Fitting a nanobody to an archaeal acetyltransferase

The target, an Archaeoglobaceae acetyltransferase: MFSLEEITIRKASLEDYTEEKYEFIYNWMSQVADYLYFTPKRERMEKDRIRFLASLESNLTVVAVTNDGKVVGQCQLFKSDSPKLSHVAKVGIAVAPSYWRKGIGTALLRKIEEIAKSEGIIKIEAEVIAPNTAALNLFKKNGYHQEGRRLKKFNFKGSLVDEIEFGKFL

The starting nanobody: QVQLVESGGGLVQAGGSLRLSCAASGITFEYSTMAWYRQDPGKQRALVARIGVYGKTKYDDSVKGRFTISRDNAKNTVHLQMNSLKPEDTAVYYCNARDLLKAKQYWGQGTQVTVSS

This is the structural model for those sequences.
Amino acid sequence: MFSLEEITIRKASLEDYTEEKYEFIYNWMSQVADYLYFTPKRERMEKDRIRFLASLESNLTVVAVTNDGKVVGQCQLFKSDSPKLSHVAKVGIAVAPSYWRKGIGTALLRKIEEIAKSEGIIKIEAEVIAPNTAALNLFKKNGYHQEGRRLKKFNFKGSLVDEIEFGKFL
Amino acid sequence: QVQLVESGGGLVQAGGSLRLSCAASGITFEYSTMAWYRQDPGKQRALVARIGVYGKTKYDDSVKGRFTISRDNAKNTVHLQMNSLKPEDTAVYYCNARDLLKAKQYWGQGTQVTVSS
């Protein structure tokens, strides 16, 4: 059983996403791919790594890192180009399945919310498909309130499912 | 080995122009974010301008409209065109490269820009 003393929650750096470390992330993301809008494909792995590394320049990113340098969770904020939406960001979060139920998701959210507030973000939004009960509970537990539901938006294993829309004011 | 070599600094009167250049070797230039930072005595380096792999730029508010960053992937160079220079632009300017393929960051040695009244 892991403790949070073995996991560091901090801003991401370039060195977190070397080829070997990113392959580790890509592999555990494949284990939860049915719940993600992103579908890992081995032939795209290096291209996806480069795009993700480039995204660090504009997207606030927080990682959960083991003592041996493996990223076992990550959380990223996405902002619109519109100045009318400059106060809002959407959050994406994923935790390696073998590290679930250890408080890592909550720790990632708390850290990214703290930094986002200091950078002038007023509201964080999250989109979660209805079958993803772990993510639904994570957001509810962390003070996010349901703001909407988009019917049959997501194809989950061949069935159309709803998307739950959350919001939290910082 | 990685080298970032700045050039184009010097002494210039207020209102004048300088063009800084940074020649890069040993990095994956087409997959690097390139930037110019400045350092004032006793302070941390601060971003002046950045240009991404796909050409998207970002500028510090104090230089917008006066400075232009550009890159030439064929020559492995990045440039900072500095127009309408002010005495407060005086600083050491550093070339910076974030090589996304290698997941590493590199710095040049710096070039002095001095703007006299």

The target site includes helical residues Leu14, Glu15, Glu46, Arg49, Ile50, Arg51, Leu53, Ala54, Glu57 and Ser58, with Tyr17, Thr18 and Asp81 in loops. Every structure and outcome here is computed, not measured.

Substitutions are all in the nanobody, numbered sequentially rather than by an antibody scheme. Each trial modifies the baseline, the best design so far. The starting nanobody has no reliably predicted position on the target.

Problem: Does changing leucine 101 and alanine 103, both in CDR3, to aspartate improve predicted binding?

Solution: No, it declines. Two hydrophobic side chains become acidic, but without a reliable placement, contacts cannot explain the loss.

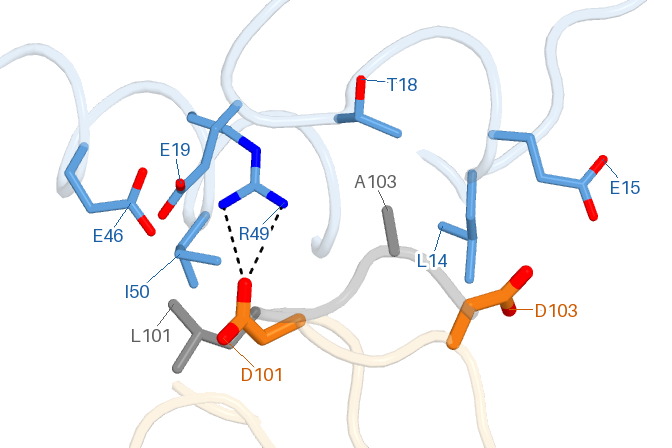
Leucine 101 and alanine 103 to aspartate, with old side chains gray, new ones orange, and target residues including Leu14 and Arg49 blue. Here and below, any dashes link polar atoms that lie close in one sampled model; the text follows the consensus of the predictions, so the two can differ.

Problem: With lysine 104 to glutamate in CDR3, is the modelled binder stronger or weaker?

Solution: Weaker. The charge reversal leaves the docking uncertain.

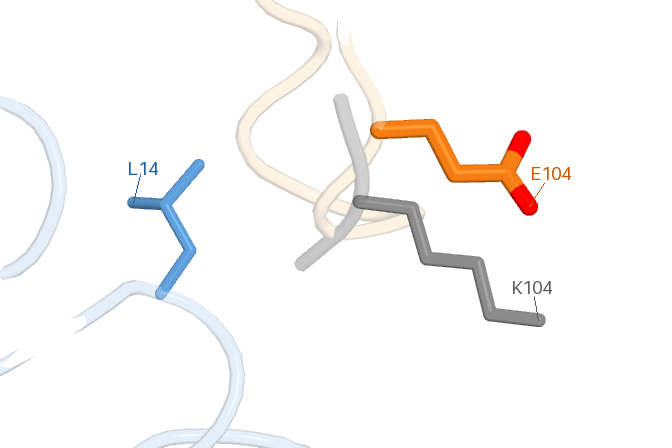
Lysine 104 to glutamate, with target Leu14.

Problem: How would threonine 33 to lysine in CDR1, plus leucine 100 to valine in CDR3, fare?

Solution: Likely worse than the baseline. Adding a charge and shortening a hydrophobic side chain yields no dependable interface.

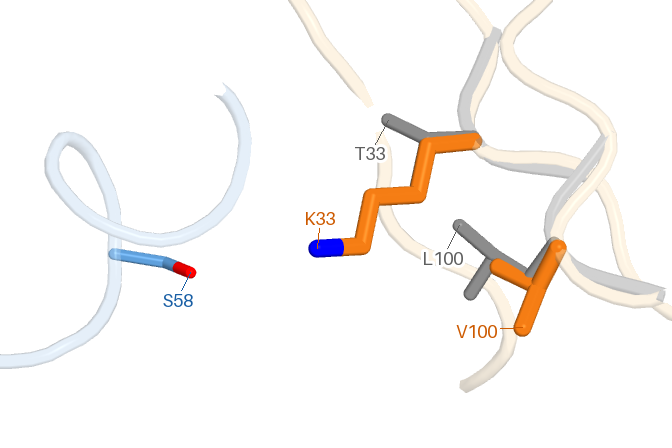
Threonine 33 to lysine and leucine 100 to valine, with target Ser58 and the old binder overlaid on the new pose.

Problem: Would arginine 98 to tyrosine with leucine 100 to threonine, both in CDR3, mature predicted affinity?

Solution: No, it erodes. The nanobody remains unsettled, and neither substitution can be singled out.

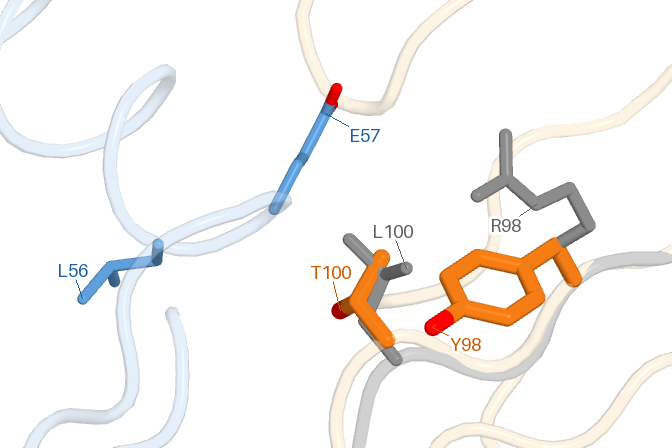
Arginine 98 to tyrosine and leucine 100 to threonine, with target Leu56 and Glu57 and the old binder overlaid on the new pose.

Problem: Does glycine 52 to arginine in CDR2 improve computed binding?

Solution: No, it falls. A long, charged side chain appears where there was none, with no trustworthy contacts to show why it hurts.

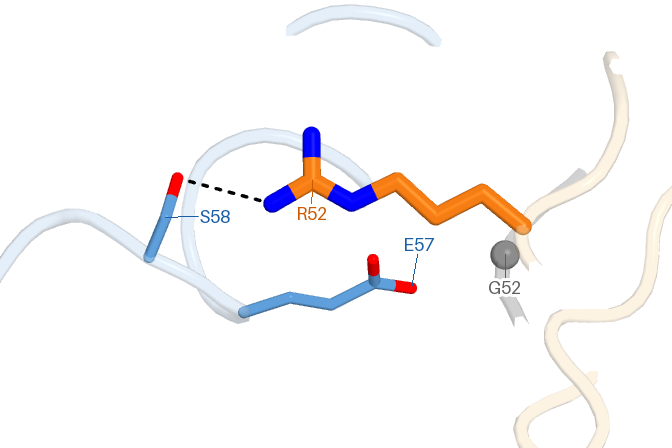
Glycine 52 to arginine, with target Glu57 and Ser58.

Problem: Is threonine 33 to asparagine expected to make a stronger or weaker binder?

Solution: Neither; it is comparable. Asn33 does rest against target Glu57 and hydrogen bond to it, as suits an amide beside a carboxylate, but the baseline stays.

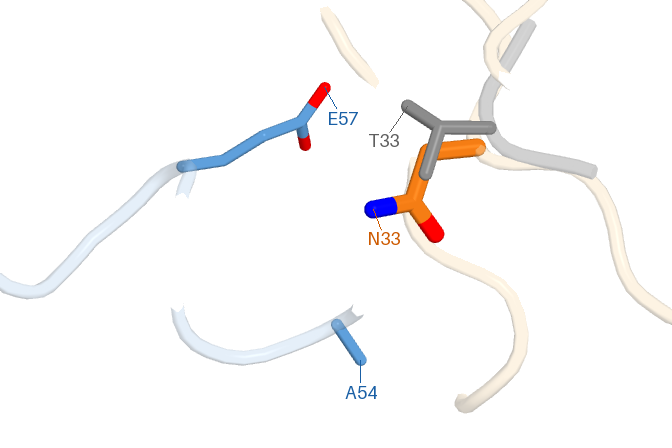
Threonine 33 to asparagine, with target Ala54 and Glu57.

Problem: How would the binder fare with arginine 98 to valine and leucine 101 to isoleucine?

Solution: Likely worse. These branched hydrophobic residues leave its placement unresolved.

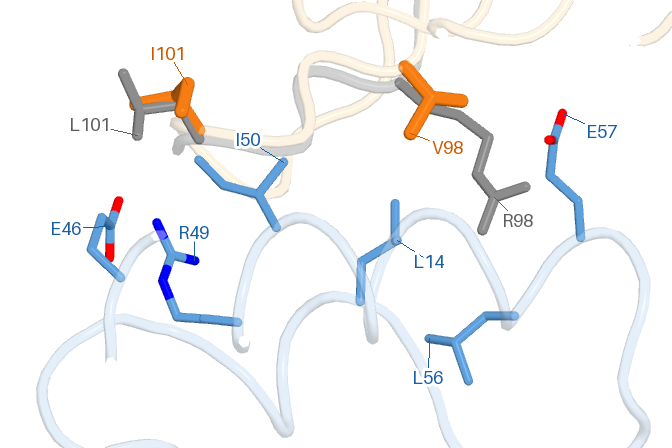
Arginine 98 to valine and leucine 101 to isoleucine, with target residues including Leu14, Arg49 and Ile50.

Problem: Would leucine 100 to valine alone mature modelled affinity?

Solution: No, it drops. The shorter side chain is unfavorable by itself, though no dependable contacts reveal why.

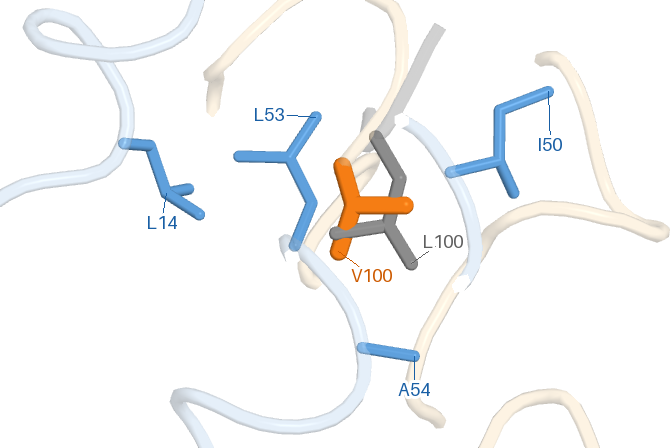
Leucine 100 to valine, with target Leu14, Ile50, Leu53 and Ala54.

Problem: Does threonine 33 to valine improve predicted binding?

Solution: No, it declines, and docking stays uncertain. Valine keeps threonine's shape but lacks its hydroxyl. Since asparagine is tolerated, this position may prefer a small hydrogen-bonding group.

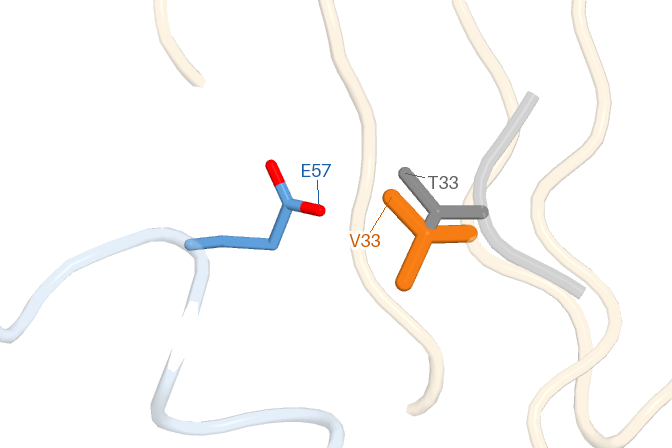
Threonine 33 to valine, with target Glu57.

Problem: With alanine 103 to isoleucine, is the computed binder stronger or weaker?

Solution: Stronger. The nanobody now adopts a defined position, with Ile103 against target Leu14 and Leu53. The larger hydrocarbon side chain plausibly anchors CDR3 on a greasy patch that alanine is too short to cover. Ile103 joins the baseline.

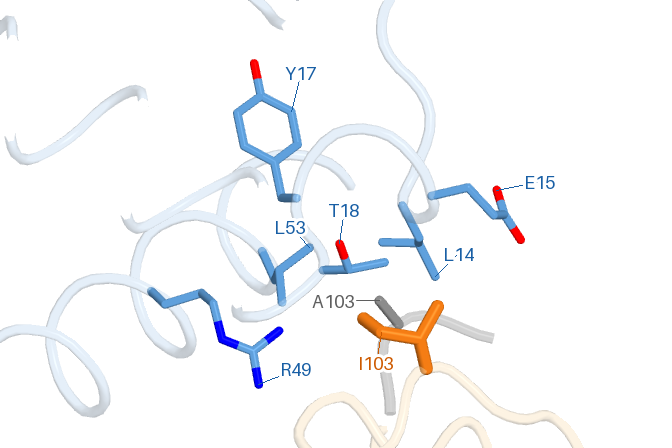
Alanine 103 to isoleucine, with target residues including Leu14, Thr18 and Leu53.

Problem: How would leucine 101 to proline fare against this baseline?

Solution: Likely better. Leu101 touches target Glu46 and Ile50, and its backbone hydrogen bonds to target Arg49. Proline gives up Glu46 but keeps the other two. Its ring may hold the loop in a useful shape, something leucine, isoleucine and aspartate cannot do in the same way. Pro101 is carried forward.

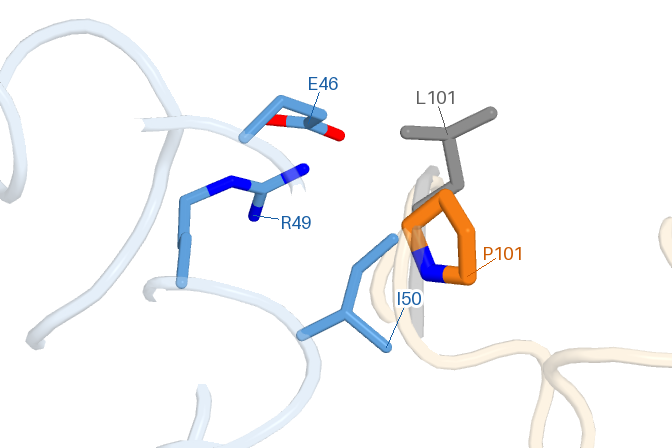
Leucine 101 to proline, with target Glu46, Arg49 and Ile50.

Problem: Would tyrosine 31 to aspartate in CDR1, with valine 53 to isoleucine in CDR2, mature predicted affinity?

Solution: Yes, it does. Asp31 lies against target Ile50, as tyrosine did. Ile53 reaches target Ala54, whereas valine had no steady partner, and the binder's Tyr54 loses its own contact with that alanine. Isoleucine's extra reach may help, but the two effects cannot be separated. Both substitutions are kept.

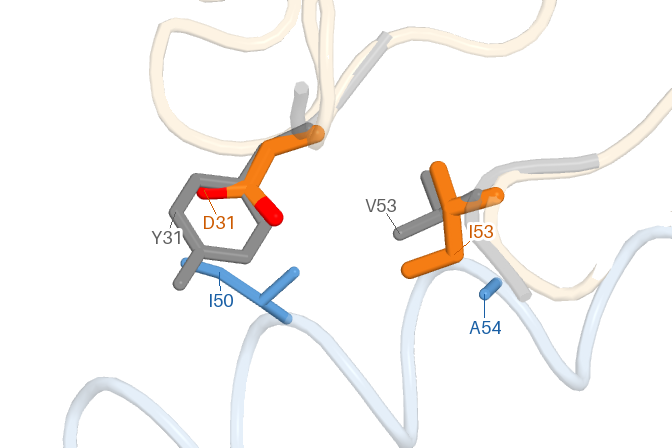
Tyrosine 31 to aspartate and valine 53 to isoleucine, with target Ile50 and Ala54.

Problem: Does arginine 98 to leucine with leucine 100 to phenylalanine improve modelled binding?

Solution: Yes, it improves. Leu98 meets target Leu14, as arginine did, but offers it an uncharged partner. Phe100 keeps leucine's contacts with target Leu53 and Ala54 and extends to Ile50 and Glu57. Elsewhere, binder Tyr54 gains a hydrogen bond to target Arg51, while binder Lys56 leaves target Ser58. Broader hydrophobic coverage may explain the gain, and both substitutions enter the baseline with shared credit.

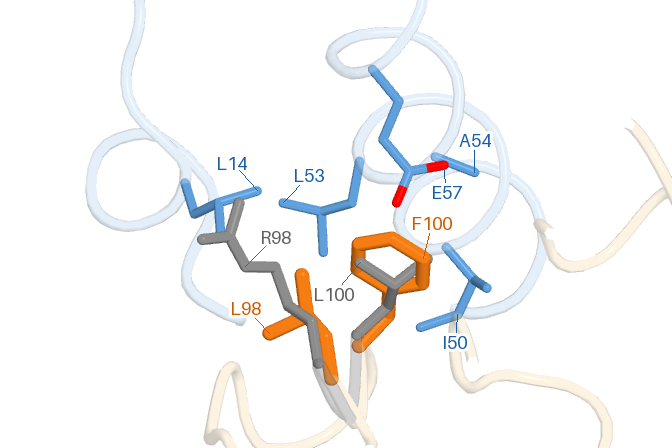
Arginine 98 to leucine and leucine 100 to phenylalanine, with target Leu14, Ile50, Leu53, Ala54 and Glu57.

Problem: With tyrosine 54 to phenylalanine in CDR2 and isoleucine 103 to serine, is the predicted binder stronger or weaker?

Solution: Much weaker. Phe54 still leans on target Arg51 but has no hydroxyl to bond with it. Ser103 trades isoleucine's contacts with target Leu14, Thr18 and Leu53 for a hydrogen bond to Arg49. Binder Phe100 picks up target Leu14 and a backbone bond to Arg49, while binder Leu98 loses Leu14. The new bonds apparently cannot repay these losses, though either substitution could be responsible.

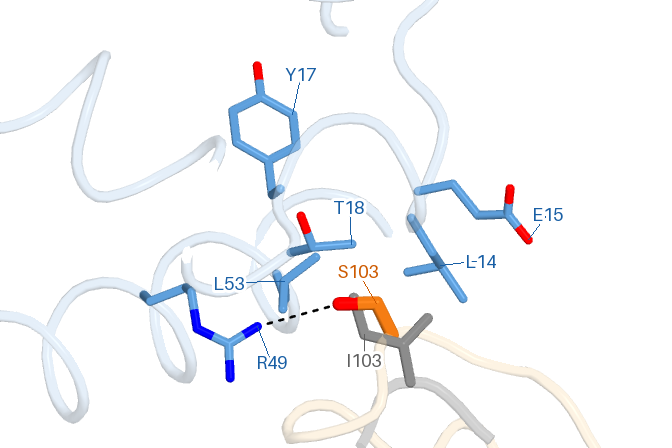
Isoleucine 103 to serine, with target residues including Leu14, Arg49 and Leu53.

Problem: How would phenylalanine 100 to leucine with isoleucine 103 to arginine fare?

Solution: Likely worse than the baseline. Leu100 retains target Ile50, Leu53 and Ala54 but misses Glu57. Arg103 keeps isoleucine's three partners and forms a salt bridge with target Glu15, yet brings its positive charge close to target Arg49. Repulsion may outweigh that bridge.

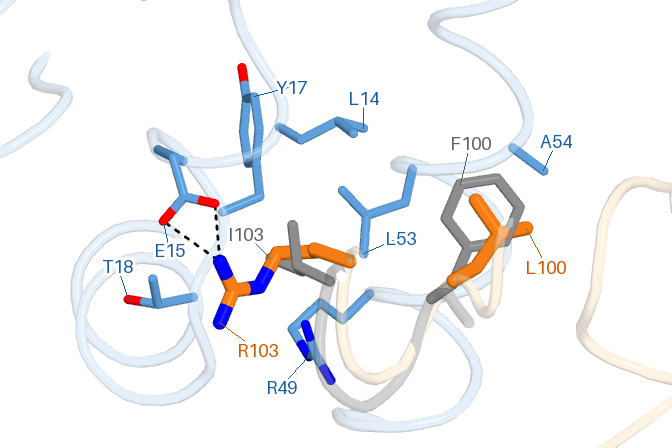
Phenylalanine 100 to leucine and isoleucine 103 to arginine, with target residues including Glu15, Arg49 and Leu53.

Problem: Would tyrosine 54 to methionine with isoleucine 103 to glycine mature computed affinity?

Solution: No, it erodes sharply. Met54 touches target Arg51 without tyrosine's hydrogen bond. Gly103 only grazes target Leu14 and abandons Thr18 and Leu53. Uncovering that patch is a plausible cost, but both substitutions remove something.

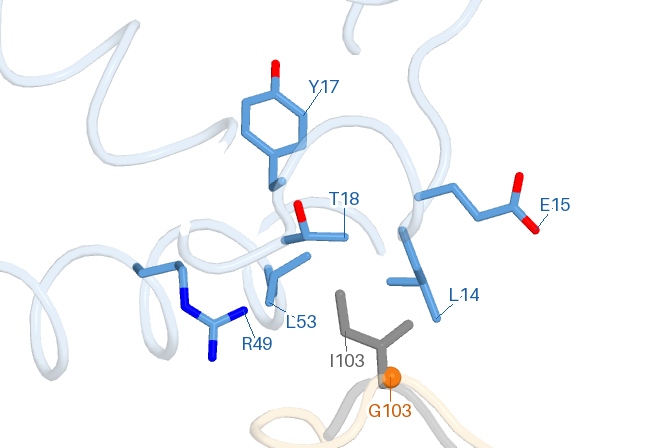
Isoleucine 103 to glycine, with target residues including Leu14, Thr18 and Leu53.

Problem: Does isoleucine 103 to arginine alone improve predicted binding?

Solution: No, it declines steeply. Arg103 again covers target Leu14, Thr18 and Leu53, pairs with Glu15 and sits near the like-charged Arg49. Meanwhile, binder Tyr54 loses target Arg51 entirely, and binder Phe100 loses target Ile50, suggesting a disturbance across the interface. Arginine does less harm alongside Leu100, so the earlier loss cannot simply be blamed on that leucine.

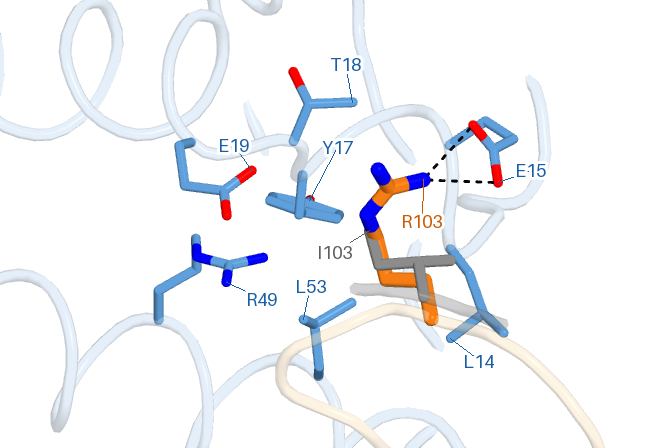
Isoleucine 103 to arginine, with target residues including Leu14, Glu15, Arg49 and Leu53.

The best design carries Asp31, Ile53, Leu98, Phe100, Pro101 and Ile103. It has a confidently modelled interface and is predicted to bind far better than the start.

Its sequence: QVQLVESGGGLVQAGGSLRLSCAASGITFEDSTMAWYRQDPGKQRALVARIGIYGKTKYDDSVKGRFTISRDNAKNTVHLQMNSLKPEDTAVYYCNALDFPKIKQYWGQGTQVTVSS

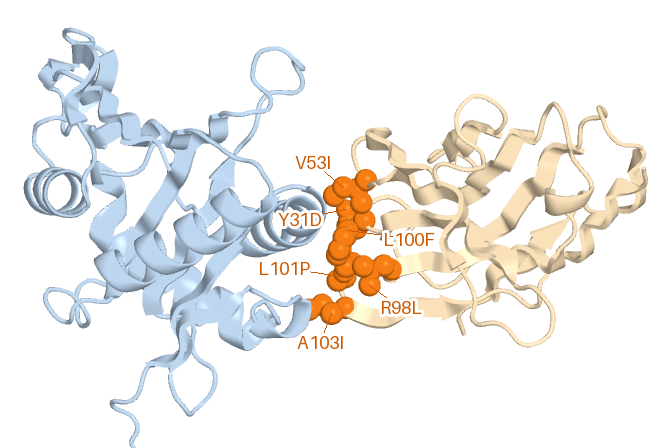
The whole final complex, target pale blue and binder pale orange, with side chains that differ from the start as orange spheres.

The predictions favor a hydrophobic CDR3 spread over target Leu14, Ile50, Leu53 and Ala54. The clearest preference is for a bulky, uncharged side chain at binder position 103, with isoleucine the best tried. Proline suits 101, where the backbone bonds to target Arg49. Leu98 with Phe100 is favored as a pair, as is Asp31 with Ile53, which touch target Ile50 and Ala54 respectively.

Around this core, the model favors a small polar residue at binder position 33, where the retained threonine bonds to target Glu57. Binder Tyr54 supplies a hydrogen bond to target Arg51, although its value is never tested alone.

The predictions argue against arginine at 103, even with a salt bridge on offer, and designs with tiny or acidic residues there also do poorly, though always alongside another substitution. In the starting nanobody, they also disfavor valine at 33 or 100, arginine at 52 and glutamate at 104.